The target is a Ppx/GppA phosphatase domain-containing protein from Burkholderiales, or possibly one domain of it: MTVQTTFQLGTDTSTVLCTEDGRVVLEQELPLGTASLARQWMRYTPPTPLDIEHAIEQVEDVVMPLAAKLVRTDQLQLRGPGAALILQGVGAAPGAVLRWSLDDVEDLFNRLAMVSQGRPSGQEALPTEPQFYAAMVILRECLHHLRFAKVVVQAG

The starting design is a 64-residue minibinder: NIVFKNEREREEYAIFQFRVKRLVRYIRYNPGEEITVETVEKLFGISPKEARKLLAAAREILAQ

Computed backbone of the complex, before any changes:
Amino acid sequence: MTVQTTFQLGTDTSTVLCTEDGRVVLEQELPLGTASLARQWMRYTPPTPLDIEHAIEQVEDVVMPLAAKLVRTDQLQLRGPGAALILQGVGAAPGAVLRWSLDDVEDLFNRLAMVSQGRPSGQEALPTEPQFYAAMVILRECLHHLRFAKVVVQAG
Amino acid sequence: NIVFKNEREREEYAIFQFRVKRLVRYIRYNPGEEITVETVEKLFGISPKEARKLLAAAREILAQ
């Protein structure tokens, strides 16, 4: 009856947990983390457009095969240190819960891409650190390839 | 000045090549999906003109 998909976004790895009526139907560790992805592909601050493209390719390689294993639902729960990093980066209070549509995530990602392309970072008021970019790349690619329309971002 | 334009054009070319590879992989992972210009626009966050170029290049690779 109720399907919930939680993406626990870690620093070195992540875990996808899918429950159906509270029963675990999928639990899978992924080699994607905010620090590990940033360390591998994002050498500059802010990351360059090539850094971002490399990181996206890595996330796609991991996430696209996962799509066949998930029960489709429209909302992703994003948790863990990476969710906390996103909350902090956008100025949310500790313990806040952000509810974003796919369009909200796209708008934020496009602002990051503009800074990566040379727009002065002060105009966007967003972090330029690679780990923030990595968190947003992971989130954006998950929403697209796993077919989520919205996300709830919460630390923990 | 001319050197800066060449470096920018080289970077743009590299990004295009990465996106072609990504689109080819997307198509292979979604064999039943009709891939339109709009699909590519949304997936990559790009204009219709750039999406048409990208789709044409990906289709050329897939035809090999």

Every structure here is computed, and every verdict on binding comes from a prediction of the interface rather than a measurement.

The site is mostly helical. An acidic stretch of the target (E53, E57, E60, D61) runs between nonpolar patches at P49 and L50 and at M64 and P65, with R140, H144, H145 and the loop residue R147 alongside. The binder lays its first helix along this stretch, while the following loop reaches target R147 and the second helix meets target R140. Each variant is compared with the template, the best design up to that point.

## Variant 1: position 21

Swapping K to R at position 21, in the first helix, is predicted to be helpful. The lysine only grazes target E57, whereas the arginine forms a salt bridge with it, probably because it reaches farther. Although binder Y26 loses contact with target M64, R21 is carried forward.

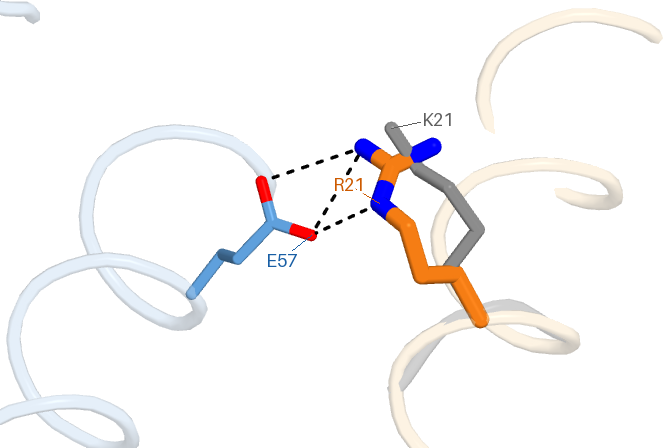
K to R at position 21 beside target E57, with the old side chain gray, the new one orange and the target's residues blue. In every panel, a dashed line is a polar contact in that particular model; the discussion ignores those that don't recur across predictions.

## Variant 2: position 33

With E to W at position 33, in the loop, the design comes out behind in the prediction. A salt bridge to target R147 gives way to packing against it, and binder K42 loses a backbone hydrogen bond to target R140. An aromatic ring seems a poor substitute for the opposite charge, and E33 stays.

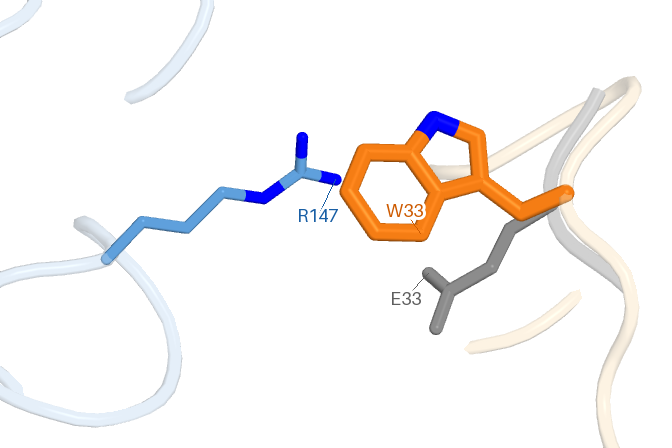
E to W at position 33, next to target R147.

## Variant 3: position 22

R to E at position 22 is predicted to be severely damaging. From the first helix, R22 forms salt bridges with target E53 and E60 and rests against I56. The variant cannot be placed reliably on the target, plausibly because a glutamate would repel these acids.

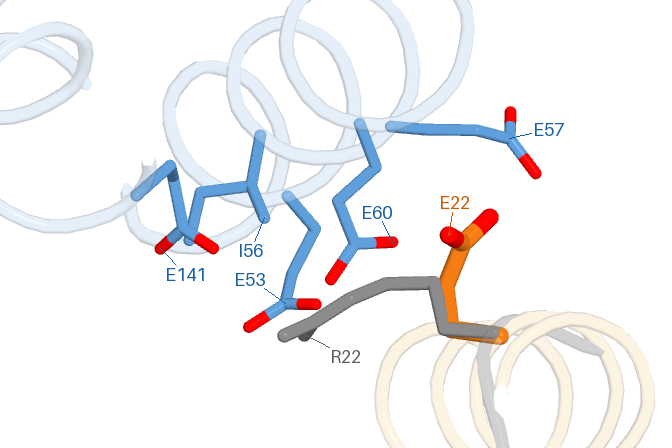
R to E at position 22, laid onto the template's pose, with target E53, I56, E57, E60 and E141.

## Variant 4: positions 14, 26 and 30

Combining A to D at position 14, Y to R at position 26 and N to E at position 30 makes predicted affinity fall sharply. In the template, A14 brushes target L50, Y26 lies against target H145, and both Y26 and N30 hydrogen-bond to target R147. No dependable binding mode emerges for the variant. New charges near nonpolar surface may be the trouble, but no single swap can be blamed.

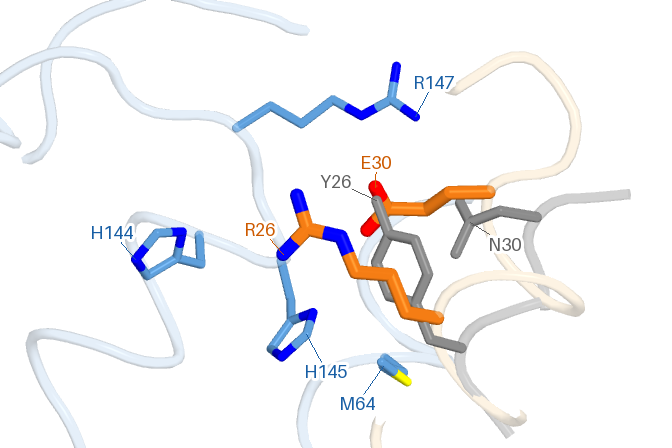
Y to R at position 26 and N to E at position 30, with target M64, H144, H145 and R147.

## Variant 5: position 18

F to I at position 18 comes out far ahead in the prediction. The isoleucine keeps the ring's contacts with target E53, H54 and E57 but gives up L50. Farther along the first helix, R22 gains packing against target E57 and Y26 regains target M64, while binder K42 loses its hydrogen bond to target R140 and binder L43 leaves target H144. A smaller side chain may let the helix seat better. This variant becomes the template.

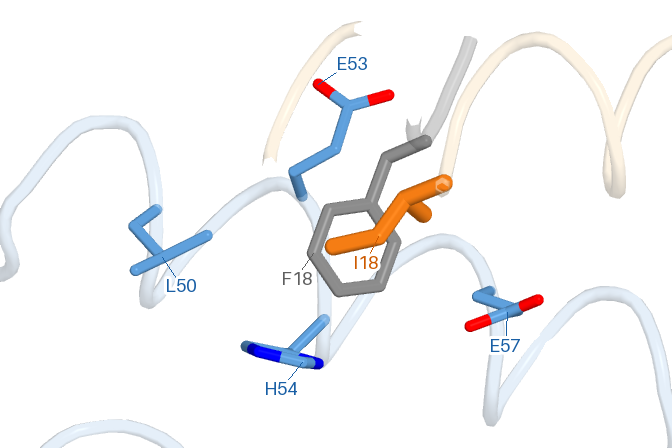
F to I at position 18, among target L50, E53, H54 and E57.

## Variant 6: positions 14, 18 and 19

Together, A to Y at position 14, I to H at position 18 and R to E at position 19 are predicted to be very harmful. The template's A14 touches target L50, its I18 meets target E53, H54 and E57, and its R19 forms a salt bridge with target E53. The variant's placement is uncertain. Reversing the charge opposite E53 is a plausible cause, though this variant does not isolate it.

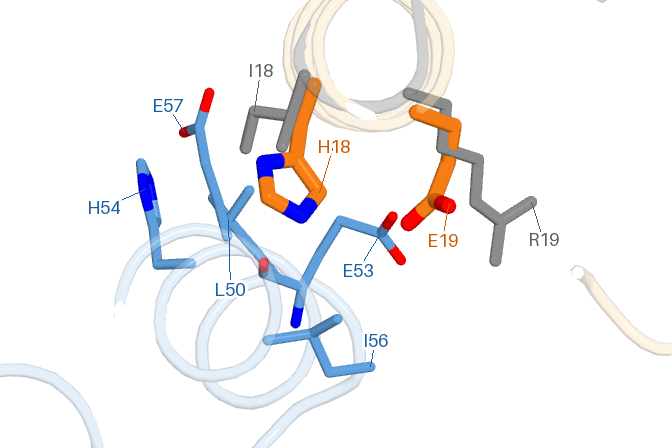
I to H at position 18 and R to E at position 19, laid onto the template's pose, with target L50, E53, H54, I56 and E57.

## Variant 7: position 14

A to L at position 14 leaves predicted affinity about the same. Either side chain contacts target L50 from the early part of the first helix. The extra nonpolar bulk finds no new partner, and the template keeps A14.

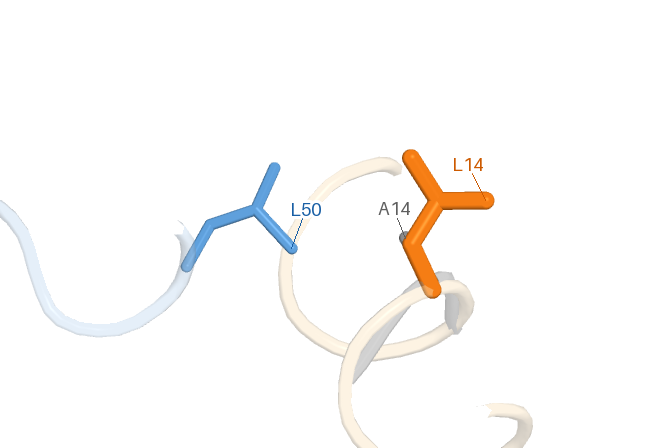
A to L at position 14, beside target L50.

## Variant 8: positions 25, 26 and 48

With R to K at position 25, Y to I at position 26 and P to R at position 48, predicted affinity rises. The template's R25 lies against target D61 and M64 and pairs with D61, whereas K25 forms salt bridges with both E57 and D61. Binder I26 retains the packing against target M64 and H145 but lacks the tyrosine's hydrogen bond to R147. Position 48, in the third helix, makes no lasting contact before or after.

Elsewhere, binder R21 gains packing against target E57, and binder L43 against target H144 and H145. A closer overall fit may explain the gain, but the credit cannot be divided. All three swaps enter the template.

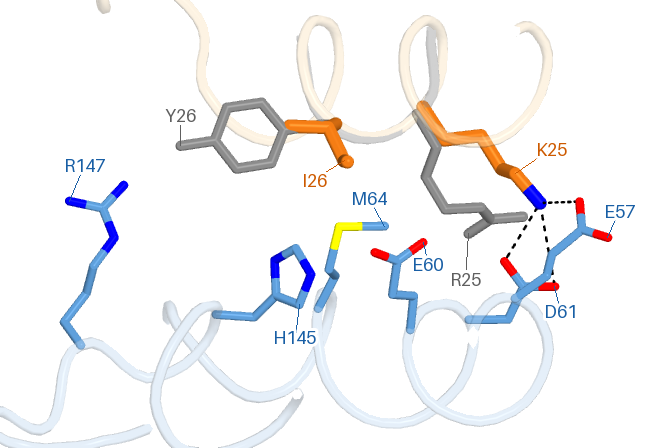
R to K at position 25 and Y to I at position 26, with target E57, E60, D61, M64, H145 and R147.

## Variant 9: position 29

Y to F at position 29 is predicted to be harmless, with no clear gain. At the end of the first helix, either ring covers target M64 and P65, suggesting that the hydroxyl adds little on this nonpolar patch. Y29 is retained.

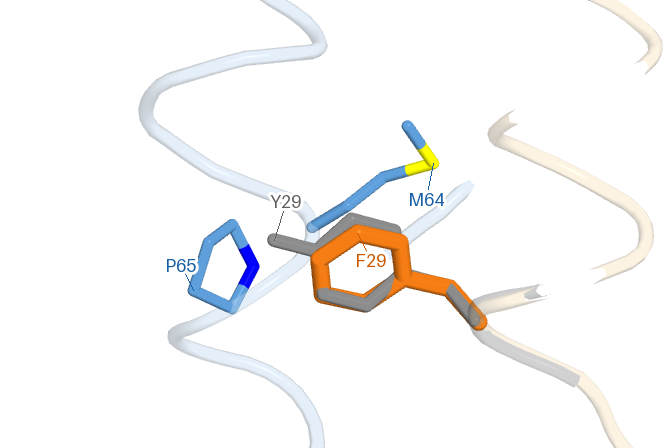
Y to F at position 29, against target M64 and P65.

## Variant 10: positions 18, 26 and 42

The variant with I to N at position 18, I to F at position 26 and K to V at position 42 comes out behind in the prediction. Binder N18 still touches target E53 and hydrogen-bonds to E57, but leaves H54. F26 preserves the packing against target M64 and H145, and V42 the backbone hydrogen bond to target R140. Binder A14 gains contact with target L50, while R19 and R21 lose their packing against target E53 and E57 respectively. Looser packing around a polar position 18 may be responsible, although the other swaps could contribute.

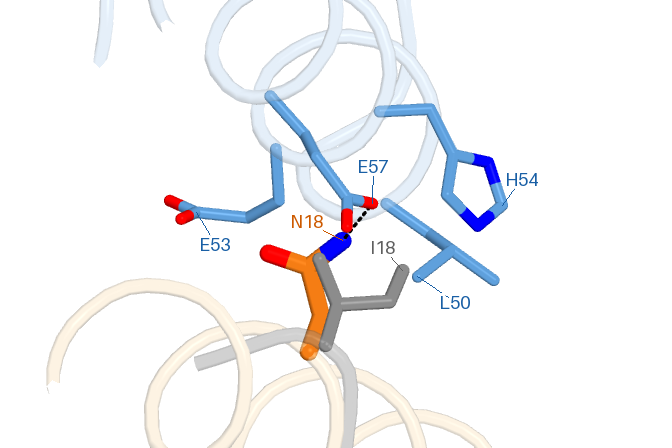
I to N at position 18, with target L50, E53, H54 and E57.

## Variant 11: positions 15, 22 and 45

I to G at position 15, R to K at position 22 and G to V at position 45 are jointly predicted to be highly damaging. In the template, I15 covers target P49, L50 and E53, R22 pairs with target E53 and E60, and the loop residue G45 skims target R140. The variant yields no trustworthy arrangement. Glycine removes a nonpolar side chain and can destabilize a helix, lysine may not span the same acids, and valine may strain the loop, but these effects cannot be separated.

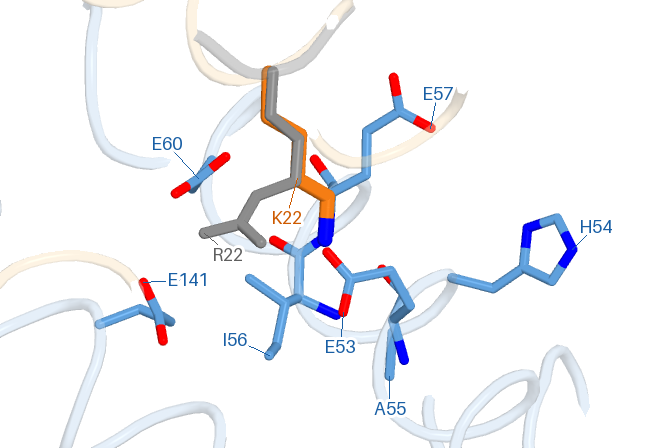
R to K at position 22, laid onto the template's pose, with target residues including E53, I56, E57 and E60.

## Variant 12: positions 18, 19 and 21

After swapping I to M at position 18, R to H at position 19 and R to S at position 21, predicted affinity falls steeply. Binder M18 keeps target E53 and H54 but loses E57. H19 still touches target E53, with a hydrogen bond replacing the salt bridge, and S21 scarcely reaches target E57, the arginine's former partner. Binder I15 also slips off target L50. Loss of positive charge facing the acidic stretch is a likely contributor.

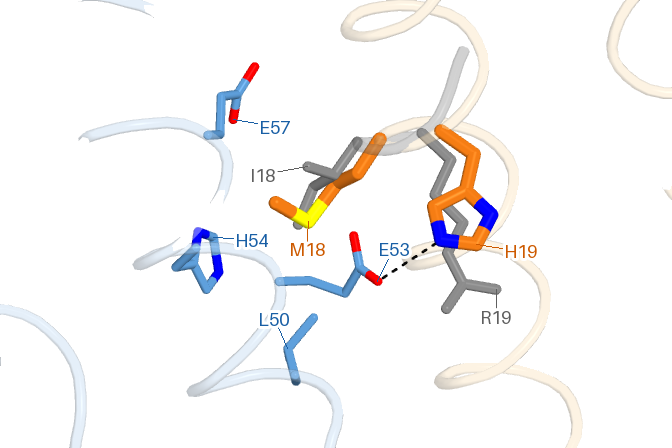
I to M at position 18 and R to H at position 19, with target L50, E53, H54 and E57.

## Variant 13: position 29

Y to M at position 29 comes out about level in the prediction. Methionine lies against target M64 and P65 as tyrosine does, so the patch appears to accept nonpolar surface with or without a ring. The template is unchanged.

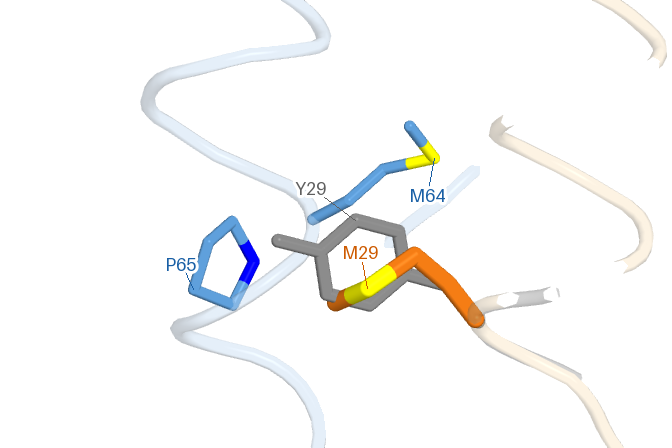
Y to M at position 29, beside target M64 and P65.

## Variant 14: position 11

E to K at position 11 is predicted to be tolerated, with little change either way. Binder E11 makes only glancing contact with target L50, and K11 has no consistent partner. Charge probably matters little at this rim of the interface, and E11 stays.

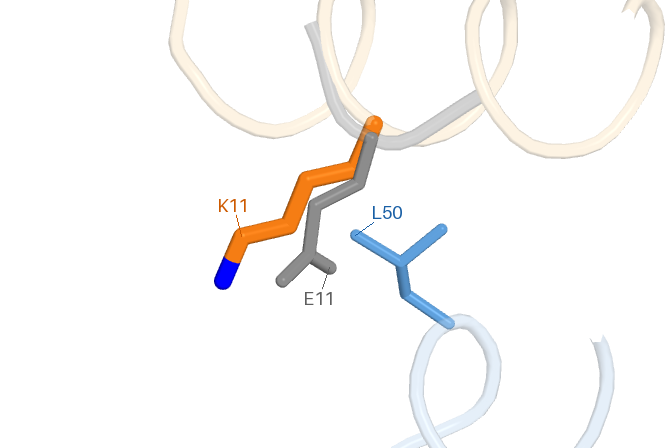
E to K at position 11, near target L50.

## Variant 15: position 15

I to D at position 15 puts the design far behind in the prediction. The isoleucine sits against target P49, L50 and E53, and with aspartate there the binder has no reliable placement. A short acidic side chain presumably covers the nonpolar patch poorly and repels E53.

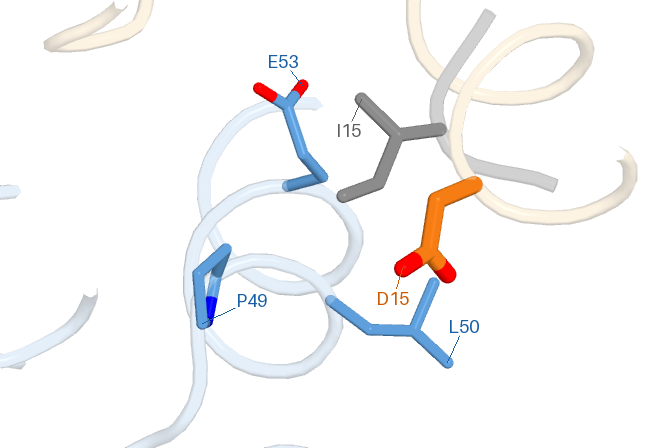
I to D at position 15, with target P49, L50 and E53.

## Variant 16: position 19

On its own, R to E at position 19 is predicted to be very harmful. The arginine lies along target E53 and forms a salt bridge with it, whereas the variant cannot be positioned with confidence. Repulsion between glutamates is the likely reason. This swap may also suffice to explain variant 6, although that had a different template.

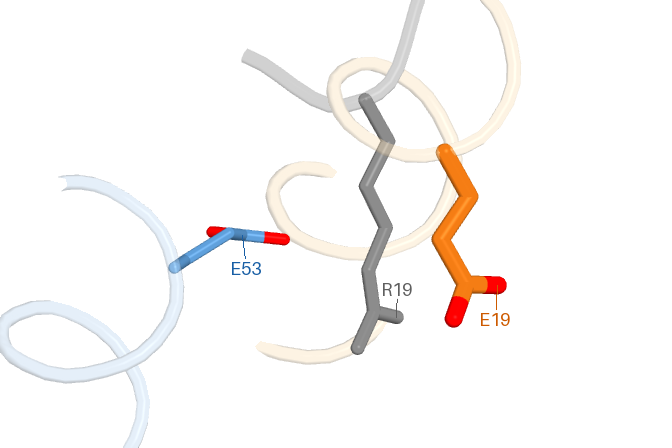
R to E at position 19, opposite target E53.

## Variant 17: position 18

With I to L at position 18, predicted affinity holds roughly steady. Leucine keeps target E53 and H54, but both this position and binder R21 lose their packing against target E57. Those contacts thus appear dispensable, and their loss alone is unlikely to explain variants 10 and 12. I18 remains.

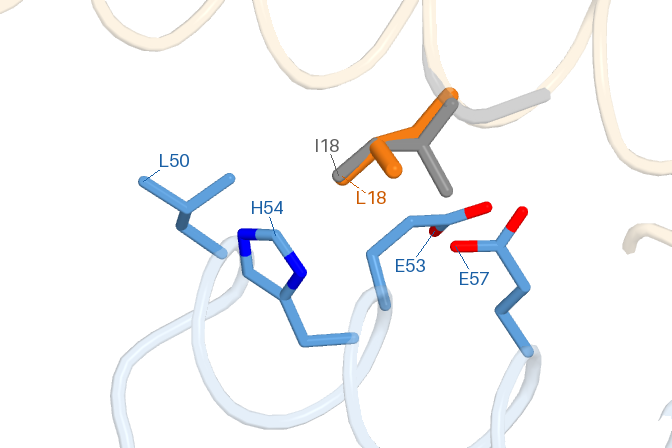
I to L at position 18, among target L50, E53, H54 and E57.

## The resulting design

The best design overall is variant 8: NIVFKNEREREEYAIFQIRVRRLVKIIRYNPGEEITVETVEKLFGISRKEARKLLAAAREILAQ

It carries F to I at position 18, K to R at position 21, R to K at position 25, Y to I at position 26 and P to R at position 48. It comes out far ahead of the start in the prediction, and its interface is modelled with confidence.

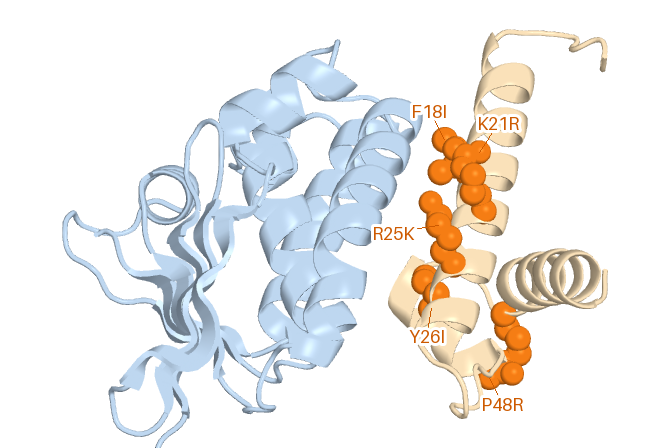
The whole final complex, with the target pale blue, the binder pale orange and the side chains that differ from the start as orange spheres.

The predictions favor a helix that presents positive charge to the target's acidic stretch: R19 to E53, R21 to E57, R22 to E53 and E60, and K25 to E57 and D61. Arginine is preferred to lysine at position 21, while K25 is supported only as part of a combination.

They also favor nonpolar side chains among these charges. Binder I15 covers target P49 and L50, and position 18, by target H54, does best with a medium aliphatic residue, isoleucine or leucine. Binder I26 meets target M64 and H145, and position 29 accepts tyrosine, phenylalanine or methionine against target M64 and P65. Beyond the first helix, binder N30 and E33 engage target R147, binder K42 and L43 make backbone hydrogen bonds to target R140, and L43 rests against target H144 and H145. Binder positions 11 and 14 tolerate the single swaps tried.

The predictions most clearly disfavor an acid at binder position 15, 19 or 22. They also argue against a bulky phenylalanine at position 18, and against trading the salt bridge at position 33 for tryptophan packing.